# Reshaping a minibinder against ribosomal protein bL12

The target is large ribosomal subunit protein bL12 from Syntrophomonas wolfei subsp. wolfei: MSKVQEVIDIVKQMTVLELSELVKALEEEFGVSAAAPVAVAAAPAAGAVAEAVEEQYEFDVILTSSGEKKINVIKVVREITGLGLKEAKTLVDECPNPVKEKITKEEANEIKAKIEEAGGSVEVK

The starting design is a 64-residue minibinder: SPEEERLIRIDQEARTLAPDLRRLGYVIVTLARKGLASDDQMEILRAIYQLMYEIYMSKRRELQ

The binder's two helices meet two regions of the target. One is largely hydrophobic, running from target V4 through V16, L19 and V23 to the loop at V32 to A34. The other is basic, with target K70, K75, R78 and K89 near L85.

All structures and binding outcomes here come from computational prediction, not from experiment. Each design is made from, and compared with, the best so far, called the incumbent.

## 1. Y26F

Y26F is predicted to be deleterious. In helix 1, binder Y26 lies against target V32, S33 and A34. Phenylalanine lacks only the hydroxyl, but the variant cannot be placed reliably, so the cause is unclear. The starting design remains the incumbent.

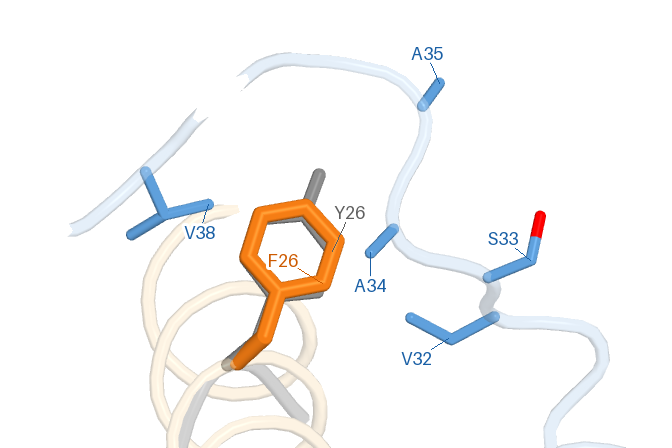
Y26F near target V32, S33 and A34, with the old side chain gray, the new one orange and target residues blue. Here and below, any dashes link polar atoms that lie close in one sampled model; a bond that most other predictions lack is treated as absent in the text.

## 2. Q12E

The predicted effect of Q12E is positive, and it is carried forward. Neither side chain at this helix 1 position keeps a steady hold on the target, so contacts do not explain the gain. Extra negative charge may suit the basic region around target K86.

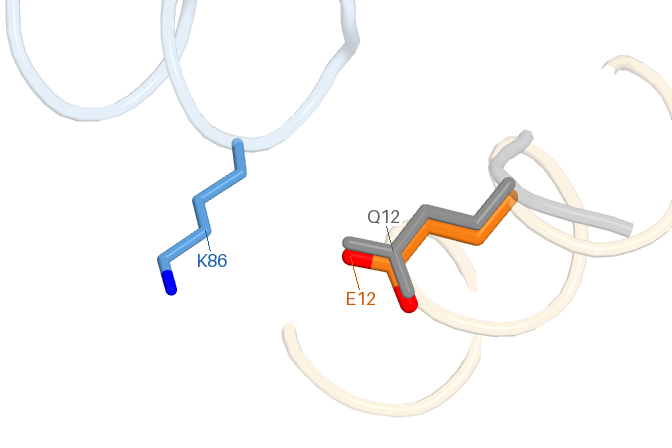
Q12E, shown with target K86.

## 3. E4V, I8P and E43K

Together, E4V, I8P and E43K are predicted to be strongly deleterious. In the incumbent, binder E4 forms salt bridges with target K70 and K89, binder I8 touches target L85 and K86, and binder E43 meets target V4. The variant has no dependable pose and is discarded. Valine cannot form salt bridges and proline may disrupt helix 1, but no single substitution can be blamed.

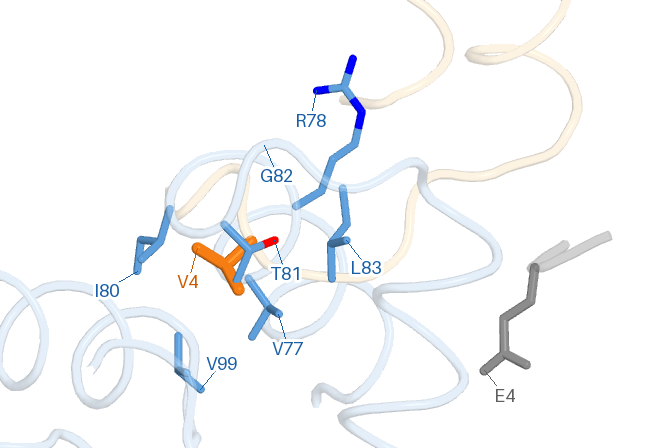
E4V, with the variant laid onto the incumbent's pose, near target V77, R78 and L83.

## 4. D20S

D20S is predicted to be beneficial and joins the incumbent. Like aspartate, serine at this helix 1 position hydrogen-bonds to target S20 and touches target V23, so local contacts explain little. Elsewhere, binder R23 gains a salt bridge with target E27 and binder L51 reaches target I8, which may help in this particular background.

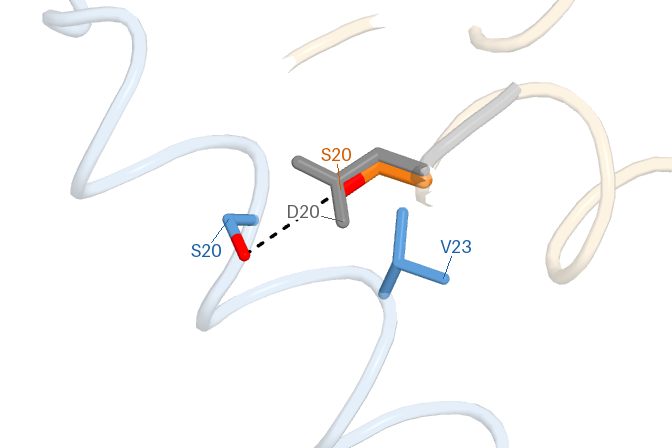
Binder D20S beside target S20 and V23.

## 5. R23L, E43Y and I48T

Combining R23L, E43Y and I48T has a large negative predicted effect. Binder L23 rests on target V23, E27 and A34 but cannot keep arginine's salt bridge. In helix 2, Y43 still meets target V4, while the smaller, polar T48 only grazes target V7, V11 and L22. The pose shifts, and binder A47 and L51 leave target I8. These losses may add up, and none of the substitutions is kept.

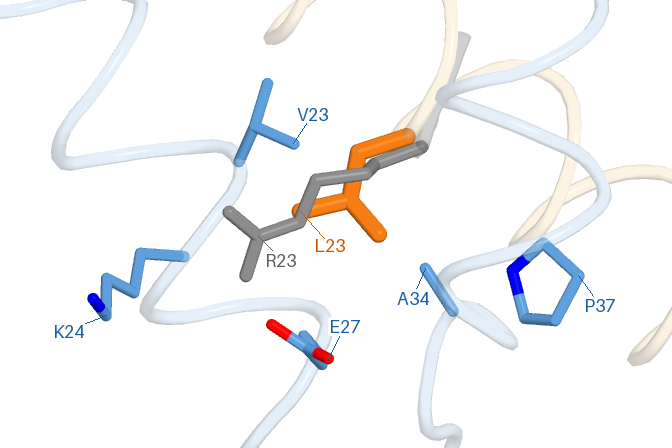
R23L among target V23, E27 and A34.

## 6. S20D, I55V and R60E

The set S20D, I55V and R60E is predicted to be neutral, so the incumbent stays. Binder D20 keeps the hydrogen bond to target S20, V55 loses a faint contact with target L19, and the salt bridge from binder R23 disappears. In helix 2, E60 pairs with target R78, whereas arginine had no lasting partner. Gains and losses may cancel.

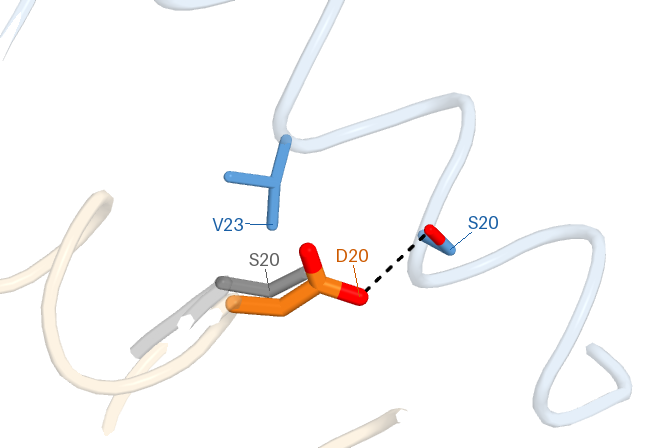
Binder S20D with target S20 and V23.

## 7. I55V

On its own, I55V is predicted to be deleterious and is dropped. Binder I55 just brushes target L19, and valine, one carbon smaller, makes no consistent contact. Reach seems to matter here, and the other substitutions in design 6 may have offset this cost.

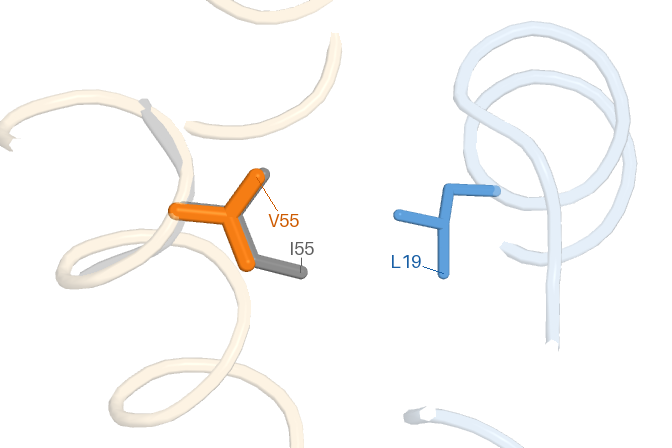
I55V near target L19.

## 8. Y26F, L51G and R60E

Y26F, L51G and R60E together are predicted to be strongly beneficial, and all three are carried forward. Binder F26 touches target V32 and A34, where the incumbent's tyrosine meets only V32. In helix 2, G51 gives up most of leucine's packing against target I8, V11 and K12, while E60 again pairs with target R78.

Elsewhere, binder D11 gains contact with target G84, binder R15 hydrogen-bonds to the backbone of target G82, and binder L31 reaches target V32. Binder S20 loses its hydrogen bond.

The charge reversal plausibly helps, and removing leucine might let the helices settle differently. Neither is tested alone, however, so credit belongs to the combination, which includes a substitution that fared poorly in design 1.

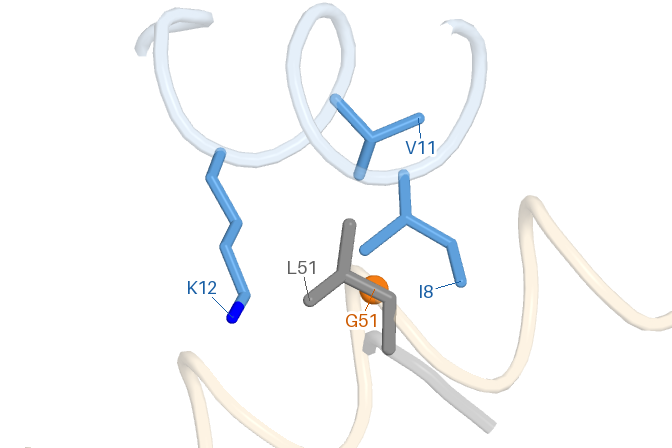
L51G opposite target I8, V11 and K12.

## 9. D11I, T16K and M52V

With D11I, T16K and M52V, the predicted effect is strongly negative. Binder D11 normally forms a salt bridge with target R78 and a hydrogen bond to the backbone of target L85, neither possible for an isoleucine side chain. Binder T16 sits against target V16, and M52 against target L19 and V23. Added charge and shorter reach may suit those surfaces poorly, but without a trustworthy pose the causes remain uncertain. The incumbent stands.

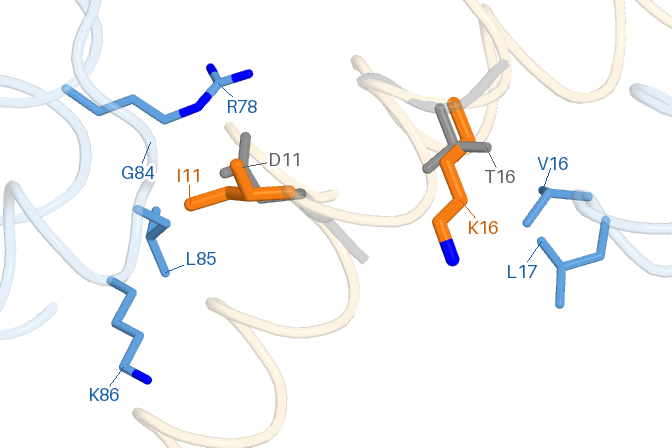
D11I and T16K, with the variant laid onto the incumbent's pose, near target V16, R78 and L85.

## 10. I48F

I48F is predicted to be deleterious and is not kept. In helix 2, I48 contacts target V7 and V11, whereas the ring leaves V7 and spreads across target V11, L19, L22, V23 and L26. Binder S20 regains its hydrogen bond, but binder L31 and L45 lose target V32 and F30, respectively. The extra bulk may disturb neighboring packing.

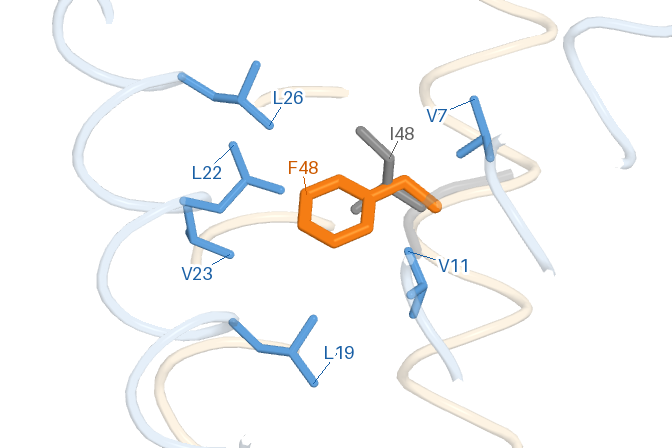
I48F amid target V7, V11, L19, L22, V23 and L26.

## 11. M52E

A large negative effect is predicted for M52E, leaving the incumbent in place. Methionine spans target L19 and V23 from helix 2. Glutamate retains only L19, and binder I55 loses target V11. The likely cost is putting a charge against a hydrophobic surface with nothing to pair it.

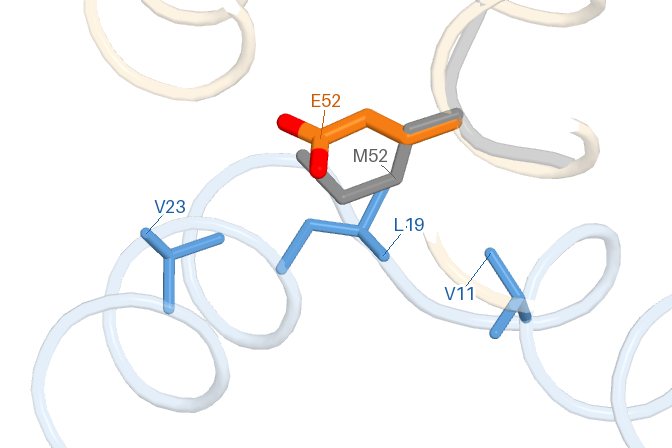
M52E facing target V11, L19 and V23.

## 12. S20D

S20D alone is predicted to be neutral and is not adopted. Binder S20 now only skims target S20 and V23. Aspartate restores the hydrogen bond to target S20, and binder F26 gains target S33, without net benefit. Serine's advantage in design 4 apparently depends on the surrounding sequence.

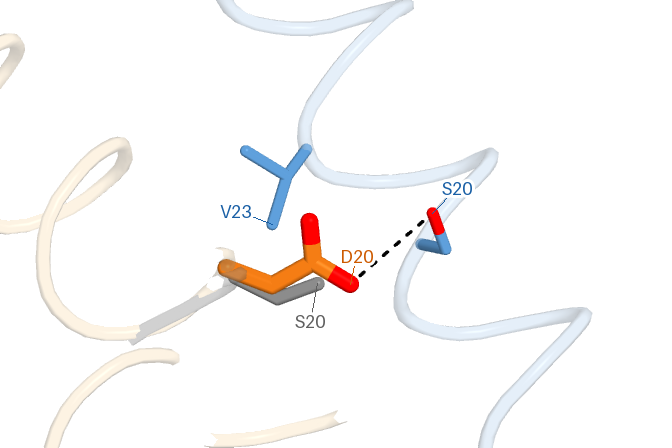
Binder S20D next to target S20 and V23.

## 13. E4D, E13N and G51D

The combination of E4D, E13N and G51D is predicted to be strongly deleterious and is set aside. No reliable pose emerges. Shortening binder E4 could strain its salt bridges to target K70 and K89, and E13N alters a contact with target V16. Binder D51 adds bulk and charge where glycine hardly touches target I8, V11 and K12. Any of these could contribute.

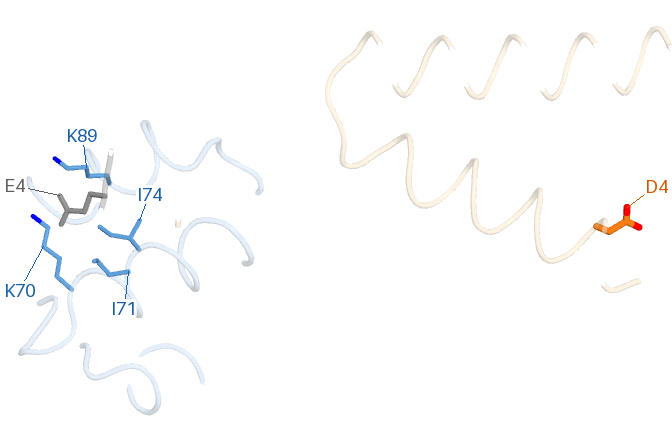
E4D, with the variant laid onto the incumbent's pose, near target K70, I71, I74 and K89.

## 14. S20N

For S20N, the predicted effect is negligible, and serine stays. Asparagine turns serine's glancing contacts into packing against target S20 and V23, with a hydrogen bond to the former, and binder F26 gains target S33. Again, an added hydrogen bond need not improve a design, perhaps because water satisfies these groups equally well.

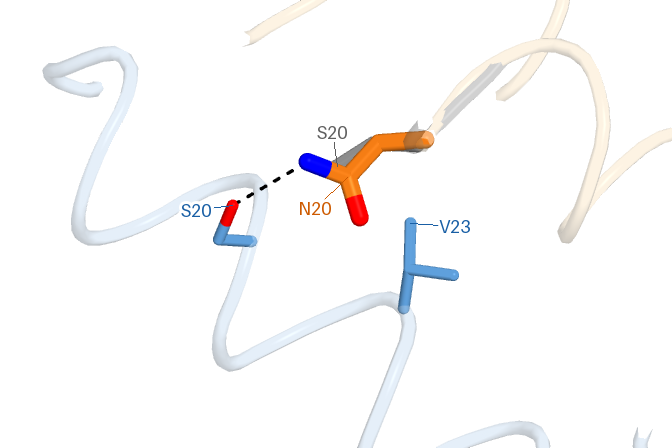
Binder S20N alongside target S20 and V23.

## 15. F26P

F26P has a negative predicted effect, so phenylalanine remains. Proline loses the ring's contacts with target V32 and A34, while binder L17 and V27 part from target V16 and E27, respectively. Although binder S20 gains target V23, lost packing and a possible distortion of helix 1 probably outweigh it.

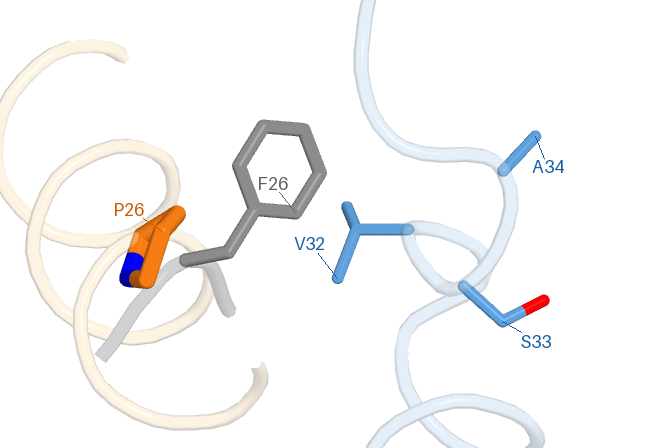
F26P by target V32, S33 and A34.

## 16. D11M

D11M is predicted to be strongly deleterious. Aspartate engages target R78, G84 and L85, while methionine finds no stable partner. The pose shifts, binder E3 and E4 lose target I71, and E4 loses its salt bridge to target K70. This single substitution suggests that the carboxylate, through its salt bridge and backbone hydrogen bond, anchors the start of helix 1.

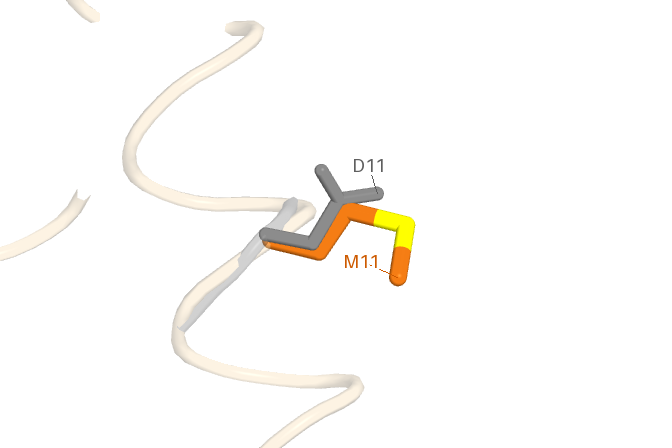
D11M, with the old binder laid onto the new pose and no target residue close enough to draw.

## What this target wants from a binder

The best overall is design 8, which carries Q12E, D20S, Y26F, L51G and R60E: SPEEERLIRIDEEARTLAPSLRRLGFVIVTLARKGLASDDQMEILRAIYQGMYEIYMSKERELQ

Relative to the start, the predicted effect is strongly positive, and the interface is modelled with confidence.

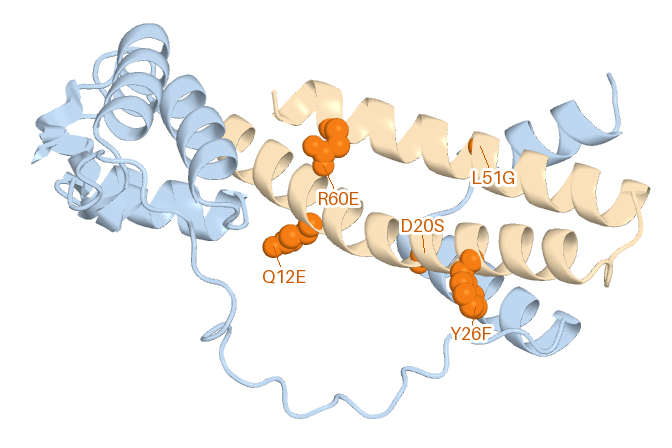
The final complex, with the target pale blue, the binder pale orange and side chains that differ from the start as orange spheres.

At the basic region, the predictions favor acidic binder residues. The clearest case is D11, which engages target R78 and the L85 backbone. Binder E4, paired with target K70 and K89, and binder E60, paired with target R78, fit the pattern, though neither is tested alone. Binder E12 helps without a steady contact.

At the hydrophobic region, they favor nonpolar side chains of matching size: binder I48, M52 and I55 against target V7, V11, L19 and V23, and an aromatic ring at binder position 26 against the target loop. Glycine at binder position 51 works within its combination, and position 20 accepts serine, aspartate or asparagine in the final background.

The predictions argue against replacing binder D11 with a hydrophobic residue, putting glutamate at 52, enlarging 48 to phenylalanine, shortening 55 or placing proline at 26.